# Side-chain preferences at a nanobody interface with an anti-sigma factor antagonist

The surface covered by the binder lay on the anti-sigma factor antagonist of Peptostreptococcus, where helical segments and neighbouring loops presented a mixture of aliphatic, polar and charged side chains. The binder was a nanobody (VHH), with three complementarity-determining loops, CDR1 to CDR3. All structures and binding outcomes described here were computed rather than measured.

Target sequence: MSFGINSAYENDQQVWNVGLSGELDLSCSEELRMELNNNIESNLSDINIDMSKLKYIDSTGVGVIVGIMKNLRSKGKDIKILNARDNVKKIFNITGLDQIIKMEG

Starting nanobody: QLQLQESGPGLVKPSETLSLTCTVSGGSVSDGRYIWGWIRQPPGKGLEWIGHIIAVEQALYEPSLENRVTISVDTSKNQFSLKLSSVTAADTAVYYCARKSLRDWSVHRGQGTLVTVSS

Predicted complex (target, then binder):
Amino acid sequence: MSFGINSAYENDQQVWNVGLSGELDLSCSEELRMELNNNIESNLSDINIDMSKLKYIDSTGVGVIVGIMKNLRSKGKDIKILNARDNVKKIFNITGLDQIIKMEG
Amino acid sequence: QLQLQESGPGLVKPSETLSLTCTVSGGSVSDGRYIWGWIRQPPGKGLEWIGHIIAVEQALYEPSLENRVTISVDTSKNQFSLKLSSVTAADTAVYYCARKSLRDWSVHRGQGTLVTVSS
């Protein structure tokens, strides 16, 4: 139930590794937006989002991901989704996010 | 109790913009459990997704239509709309607005409105 987010910048790869856990909905979508924007402001780099522990995402959460993607791409960087579970992958398919964002794992 | 009602002109001239509005009652366009969008059915063909609103600010479109389509939302009126520019006879279809659940994948659609593209 509780949403969790943690960020670590990897100097060797020059990338943000961000782990998400729990359920991402309206109640925590602003927390995600703020964390990712703070990452961008402190070190402008590509962002990898590990969703291996994320159980659910709704349209507000997908919207945050799309907004961050657009911000990063306007600055020559990108976002990538790693290890999404089957139900989250299905939500990305239904919303069309999987057509515009790189997904691995 | 959920109702989706399409409105807009039923006849549009070639090269002009098709414009439709969906008025939602018994639900909220801001509800994150759902996505809201437009589908169409050309004569004698199957249903085609046109696009949908992800959050109130984000939209994704069918790639072949992306350059001509805009879907937008007005949360204060609980409405979302479709604009399809530069229409041709191929755009003649019954247009439906629709809600899709991200939890159980159910689809609720309006009654549909025929839009004919003709001189």

Residues were numbered sequentially along each chain, without an antibody numbering scheme. Every replacement was made in the binder, and each variant was built from and compared with the best design so far, the incumbent.

## The loops facing target Ser59 and Thr95

For the variant combining glycine 32 to histidine with isoleucine 35 to tyrosine, predicted binding was far worse. Binder Gly32 had hydrogen-bonded through its backbone to target Ser59, and binder Ile35 had rested on target Thr95. The variant could not be placed reliably, so crowding by the new rings was only an inference.

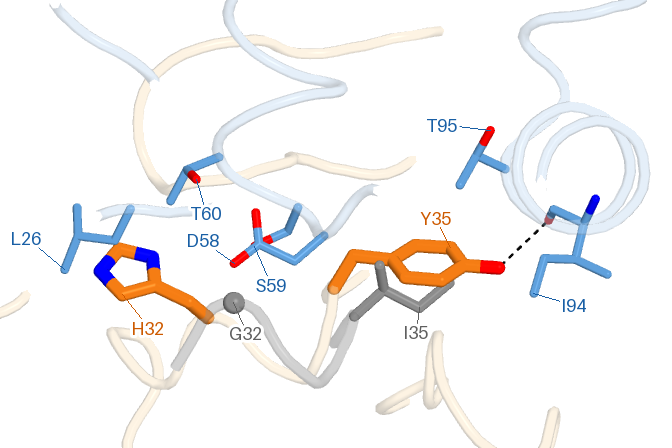
Glycine 32 to histidine and isoleucine 35 to tyrosine near target Ser59 and Thr95, with old side chains gray, new ones orange and target residues blue. The close-ups each come from a single predicted structure, whose polar contacts are dashed; only those that persist from model to model count as bonds in the text.

For glycine 32 to tyrosine with isoleucine 54 to tryptophan, the computed call was no real difference, and neither was retained. Binder Trp54 extended a contact with target Val62 to Val66, Thr95 and Leu97, and in the shifted pose binder Glu57 formed a salt bridge with target Lys70. Binder Tyr32 met target Gly63 but lost the bonds to Ser59, so gains and losses may have cancelled.

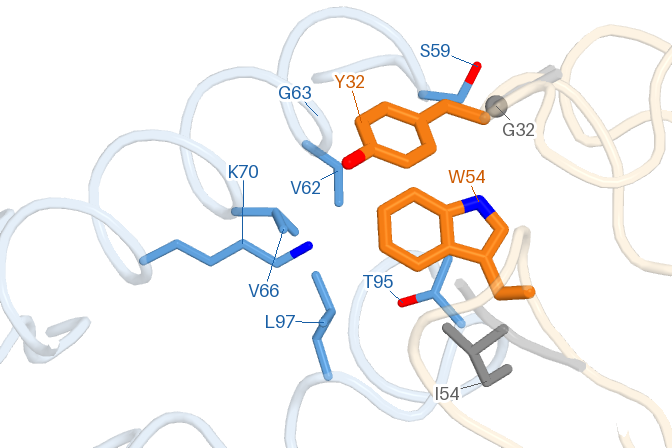
Isoleucine 54 to tryptophan and glycine 32 to tyrosine near target Val62, Gly63 and Val66, with the old binder superposed on the new pose.

Modelling glycine 32 to asparagine with leucine 102 to threonine suggested essentially unchanged binding, and the incumbent stood. Binder Asn32 kept a backbone hydrogen bond to target Ser59 and also bonded to Thr60. Binder residue 102 exchanged packing against target Asp58, Ser59 and Thr95 for a hydrogen bond to Tyr56. New polar contacts plausibly offset the lost packing.

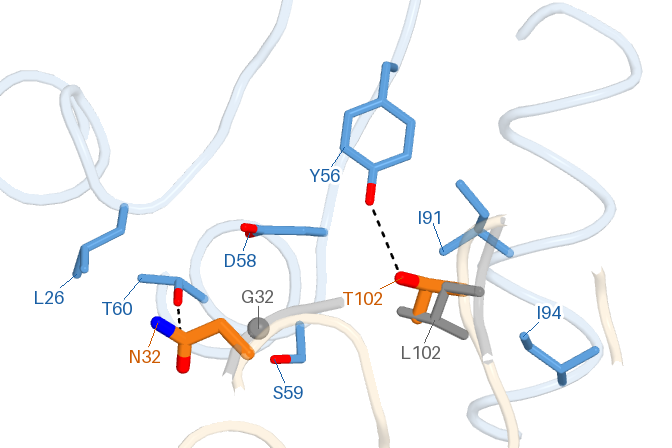
Leucine 102 to threonine and glycine 32 to asparagine near target Tyr56, Ser59 and Thr60.

When aspartate 31 to isoleucine and glycine 32 to aspartate were applied, predicted binding went down. Binder Asp31 had only grazed target Ser59, to which the glycine was hydrogen-bonded. No dependable pose emerged, although a new carboxylate near target Asp58 might have been repelled.

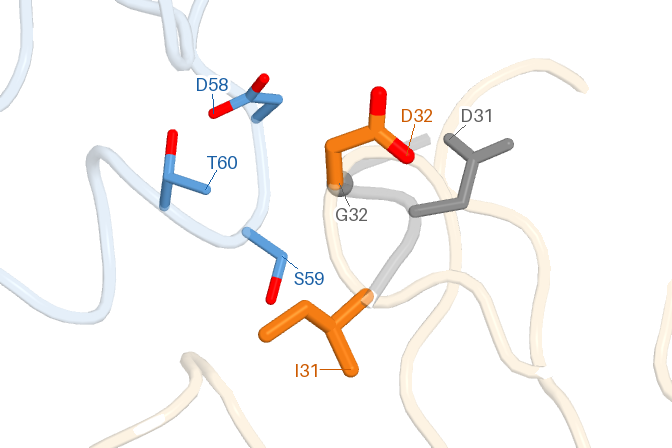
Glycine 32 to aspartate and aspartate 31 to isoleucine near target Asp58, Ser59 and Thr60.

For the isoleucine 35 to phenylalanine variant, the interface was predicted to be weaker. The isoleucine had lain against target Thr95, whereas the variant's placement was uncertain. Together with the earlier tyrosine variant, this suggested too little room for an aromatic ring.

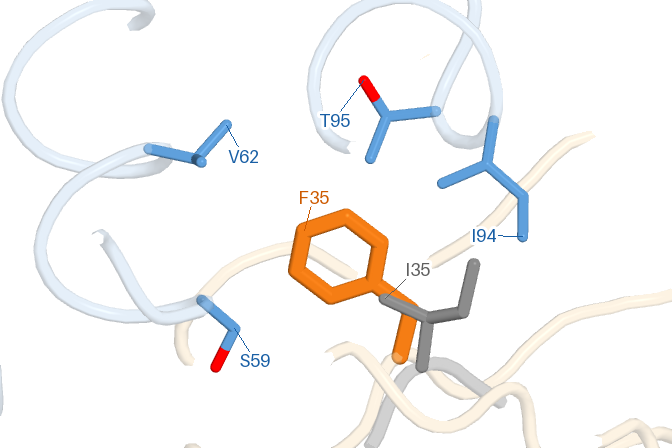
Isoleucine 35 to phenylalanine near target Ile94 and Thr95.

Leucine 102 to tyrosine drew a computed verdict of worse binding. The leucine had packed against target Asp58, Ser59 and Thr95. A longer, more rigid side chain may not have fitted there, but no trustworthy pose was available to confirm this.

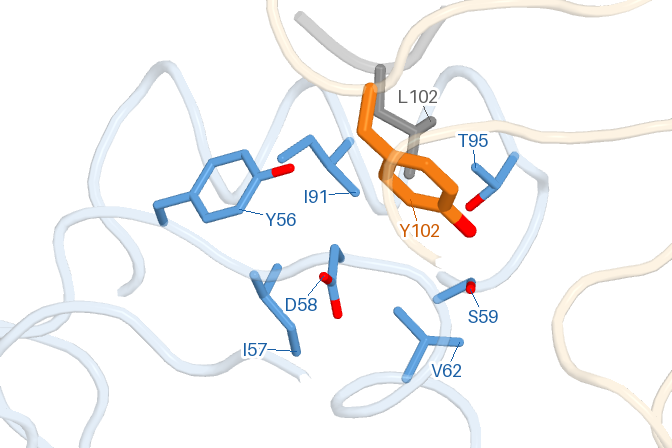
Leucine 102 to tyrosine near target Asp58, Ser59 and Thr95.

Modelling isoleucine 54 to threonine suggested better binding, and this variant became the incumbent. The isoleucine had touched target Val62, whereas the threonine settled against target Ser59 and Thr95, whose small polar side chains plausibly suited it. As the pose shifted, binder His52 moved its hydrogen bond from the backbone of target Thr95 to that of Ile94. Both it and binder Leu60 now packed against target Ile94.

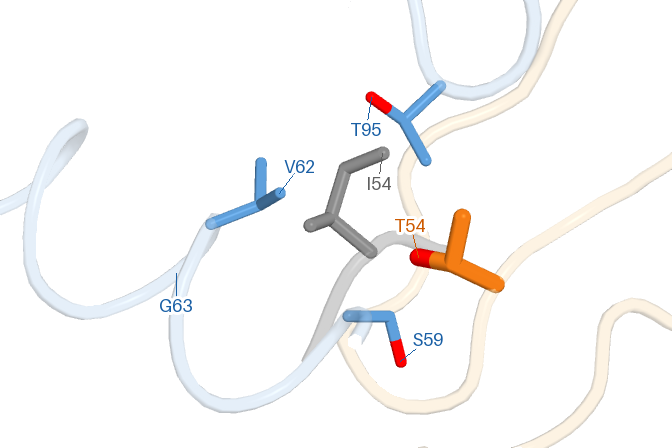
Isoleucine 54 to threonine near target Ser59, Val62 and Thr95.

## CDR1 and CDR3 around target Tyr56 and Ile91

When arginine 33 to serine and tyrosine 34 to methionine were applied, predicted binding went up, and both were carried forward. Binder residue 33 still only brushed target Tyr56 and Asp58, while binder residue 34 lost its marginal contact with target Ser59. Binder Val56 gained packing against that serine, but the contacts explained little else.

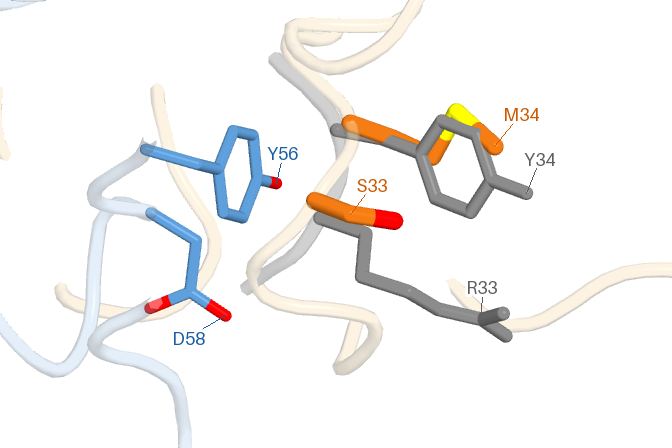
Arginine 33 to serine and tyrosine 34 to methionine near target Tyr56 and Asp58.

For the variant pairing arginine 103 to tryptophan with tryptophan 105 to threonine, predicted binding was far worse. Binder Arg103 had formed a salt bridge with target Glu23 and leaned on Tyr56, while binder Trp105 had covered target Lys90, Ile91 and Ile94. The variant found no convincing pose, perhaps because it gave up both a charge pair and a broad nonpolar contact.

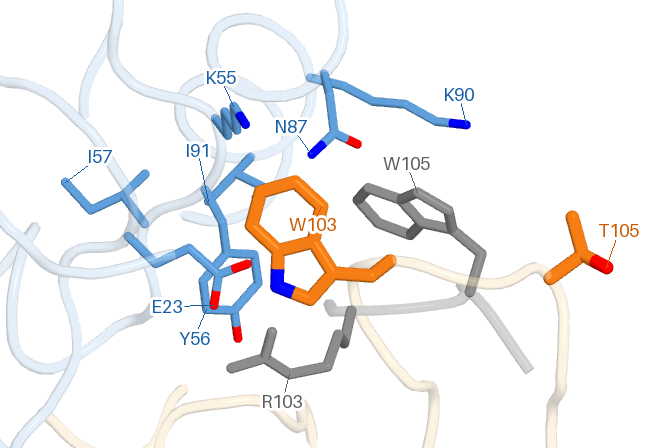
Arginine 103 to tryptophan and tryptophan 105 to threonine near target Glu23, Tyr56 and Ile91.

For leucine 102 to threonine with tryptophan 105 to arginine, the computed call was far worse. Both original side chains had contacted target Ile91, and the new arrangement was unresolved. Since an earlier variant had tolerated this threonine, suspicion fell on the arginine, a positive charge near target Lys90, although the pose had changed in the meantime.

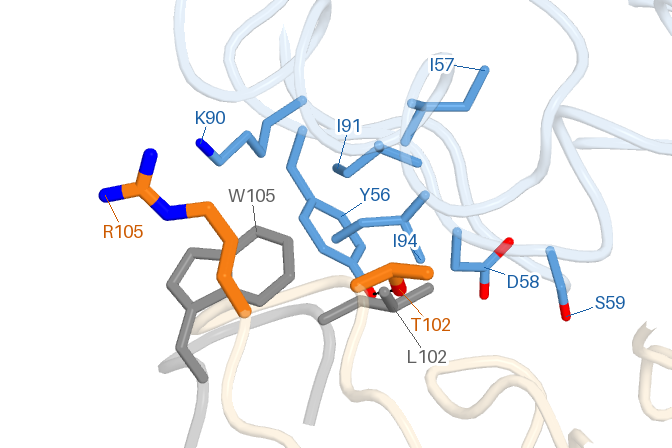
Leucine 102 to threonine and tryptophan 105 to arginine near target Lys90, Ile91 and Ile94.

Modelling serine 33 to phenylalanine with leucine 102 to glutamate suggested far poorer binding. The serine had skimmed target Tyr56 and Asp58, and the leucine had met target Ile91. No credible complex resulted, and either the added bulk or an acid on a nonpolar patch could have been responsible.

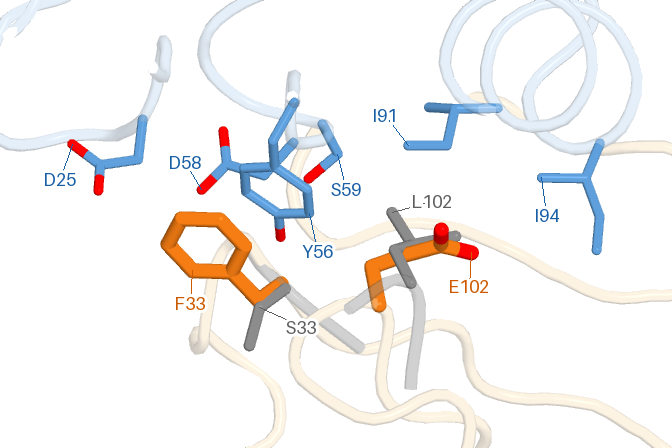
Leucine 102 to glutamate and serine 33 to phenylalanine near target Tyr56, Asp58 and Ile91.

## CDR2 and the surroundings of target Ile94

When glutamine 58 to arginine was applied, predicted binding fell steeply. The glutamine had made only glancing contacts with target Ser59, Val62, Gly63, Val66 and Thr95, which hardly accounted for so large a loss. The variant had no reliable pose; a long, charged side chain may have been hard to accommodate on this uncharged patch.

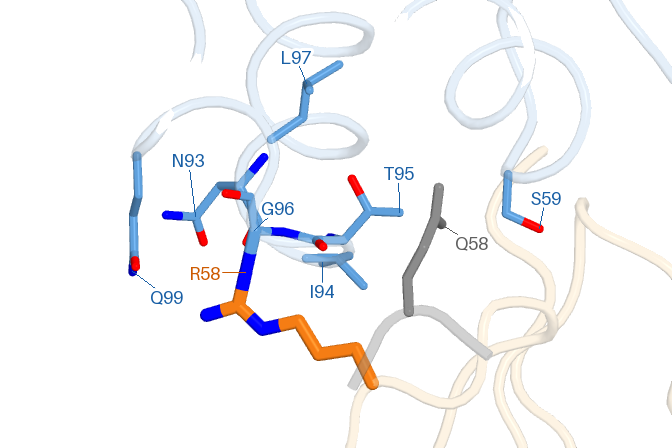
Glutamine 58 to arginine near target Ser59, Ile94 and Thr95.

For the variant with histidine 52 to phenylalanine and glutamine 58 to alanine, the interface was predicted to be far weaker. Binder His52 had packed against target Ile94 and hydrogen-bonded to its backbone, a bond that a phenyl ring cannot make. The pose was uncertain, and loss of the glutamine's light contacts may also have contributed.

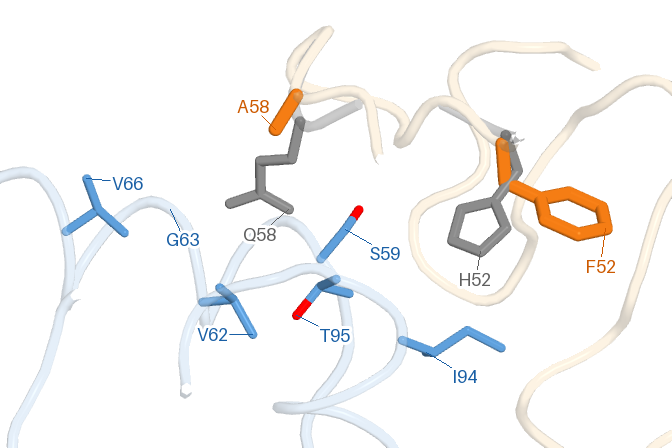
Glutamine 58 to alanine and histidine 52 to phenylalanine near target Val62, Ile94 and Thr95.

Lysine 100 to glutamate drew a computed verdict of little difference, and the lysine was kept. Either side chain scarcely reached target Ile94, and a new hydrogen bond from binder Gln58 to the backbone of target Ser59 brought no evident benefit. The sign of the charge here seemed unimportant.

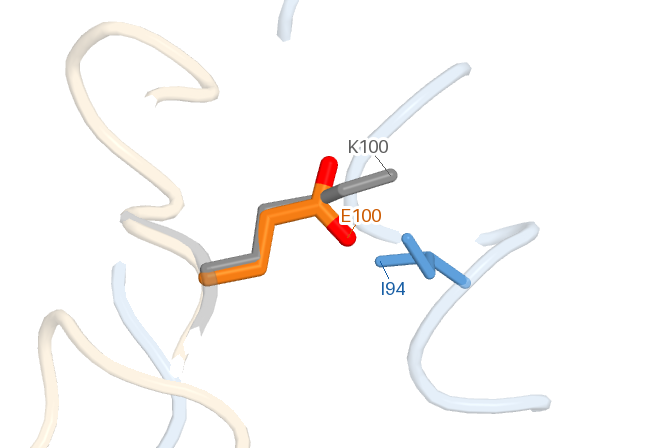
Lysine 100 to glutamate near target Ile94.

Modelling histidine 52 to phenylalanine with threonine 54 to histidine suggested far poorer binding. The original residues had engaged target Ile94 and Ser59, respectively, and the variant could not be positioned with confidence. A second large loss with this phenylalanine pointed to the hydrogen bond made by binder His52, although that replacement was never tested alone.

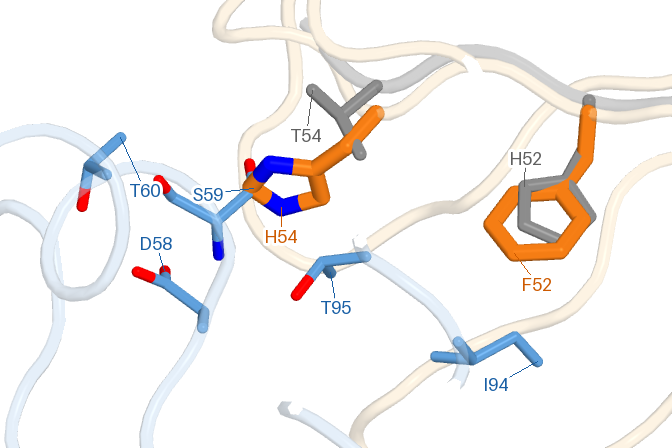
Histidine 52 to phenylalanine and threonine 54 to histidine near target Ser59 and Ile94.

When serine 33 to asparagine and leucine 60 to valine were applied, predicted binding rose, giving a new incumbent. Binder Asn33 hydrogen-bonded to target Tyr56, which the shorter serine had only brushed, and binder Leu102 gained packing on the same tyrosine. Binder residue 60 moved from target Ile94 and Gly96 to Thr95. Either replacement, or both, could have supplied the gain.

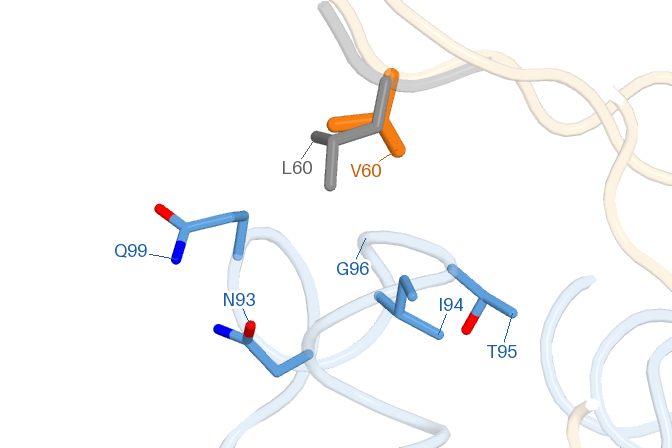
Leucine 60 to valine near target Ile94, Thr95 and Gly96.

## CDR3 along the helix bearing target Lys90

For the lysine 100 to tryptophan variant, predicted binding was far worse. The lysine had been in only marginal contact with target Ile94, and the variant yielded no dependable pose. Because glutamate had been tolerated, the bulk of the indole was a likelier cause than the lost positive charge.

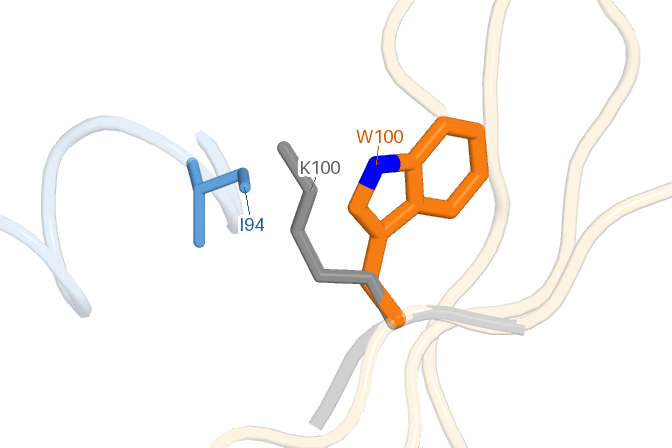
Lysine 100 to tryptophan near target Ile94.

For glycine 32 to tyrosine with tryptophan 105 to tyrosine, the computed call was far worse. Binder Tyr32 preserved the backbone bonds to target Ser59 and added packing against Leu26, Asp58 and Thr60. Binder Tyr105 still met target Lys90 and Ile94 but no longer Ile91, and binder Gln58 left target Val62. The smaller ring at position 105 was a plausible cause, though not an isolated one.

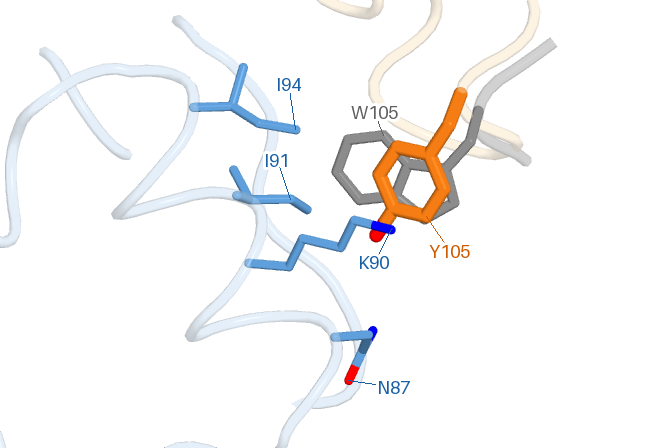
Tryptophan 105 to tyrosine near target Lys90, Ile91 and Ile94.

Modelling glutamine 58 to phenylalanine with tryptophan 105 to aspartate suggested poorer binding. Binder Phe58 broadened a contact with target Val62 to include Gly63 and Val66. Binder Asp105 formed a salt bridge with target Lys90 but gave up packing against Ile91 and Ile94. The new contacts apparently did not repay the loss of the indole.

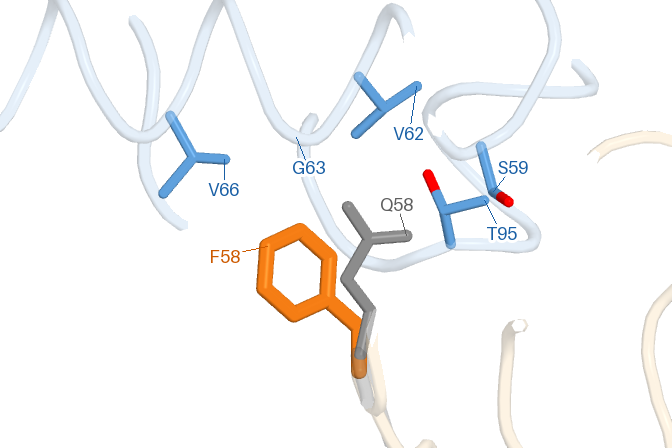
Glutamine 58 to phenylalanine near target Val62, Gly63 and Val66.

## The interface as a whole

The best design carried isoleucine 54 to threonine, tyrosine 34 to methionine, leucine 60 to valine and, by way of serine, arginine 33 to asparagine. It was predicted to bind far better than the starting nanobody, and its interface was modelled with confidence.

Final sequence: QLQLQESGPGLVKPSETLSLTCTVSGGSVSDGNMIWGWIRQPPGKGLEWIGHITAVEQAVYEPSLENRVTISVDTSKNQFSLKLSSVTAADTAVYYCARKSLRDWSVHRGQGTLVTVSS

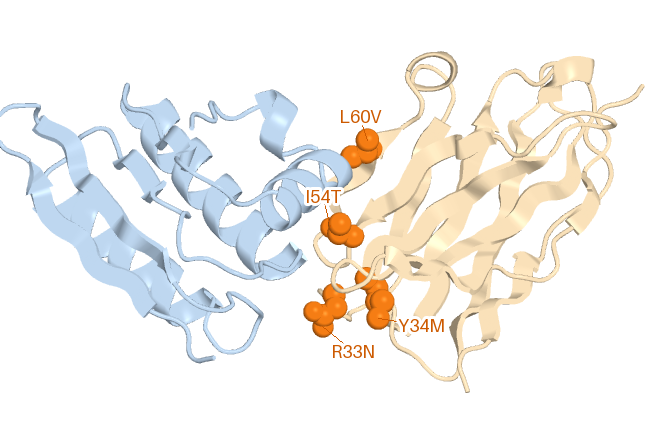
The final complex, with the target pale blue, the binder pale orange and side chains that differ from the start as orange spheres.

The predictions favored a binder that engaged the target with all three loops. In CDR3 they favored tryptophan at 105 across target Lys90, Ile91 and Ile94, leucine at 102 against target Tyr56, Asp58 and Ile91, and arginine at 103 beside target Glu23. In CDR2 they favored a hydrogen-bonding histidine at 52 for the backbone of target Ile94, a small polar threonine at 54 against target Ser59, and valine at 60 on target Thr95. In CDR1 they favored backbone bonds from position 32 to target Ser59, for which glycine sufficed, with asparagine at 33 reaching target Tyr56 and an aliphatic residue at 35. Several of these preferences rested on paired replacements and were correspondingly less certain.

Single replacements argued against phenylalanine at binder position 35, arginine at 58, tryptophan at 100 and tyrosine at 102, and every variant lacking binder His52 or Trp105 was predicted to bind worse. Overall, the predictions favored keeping one broad aromatic contact on the target's nonpolar helical patch and avoiding extra bulk around it.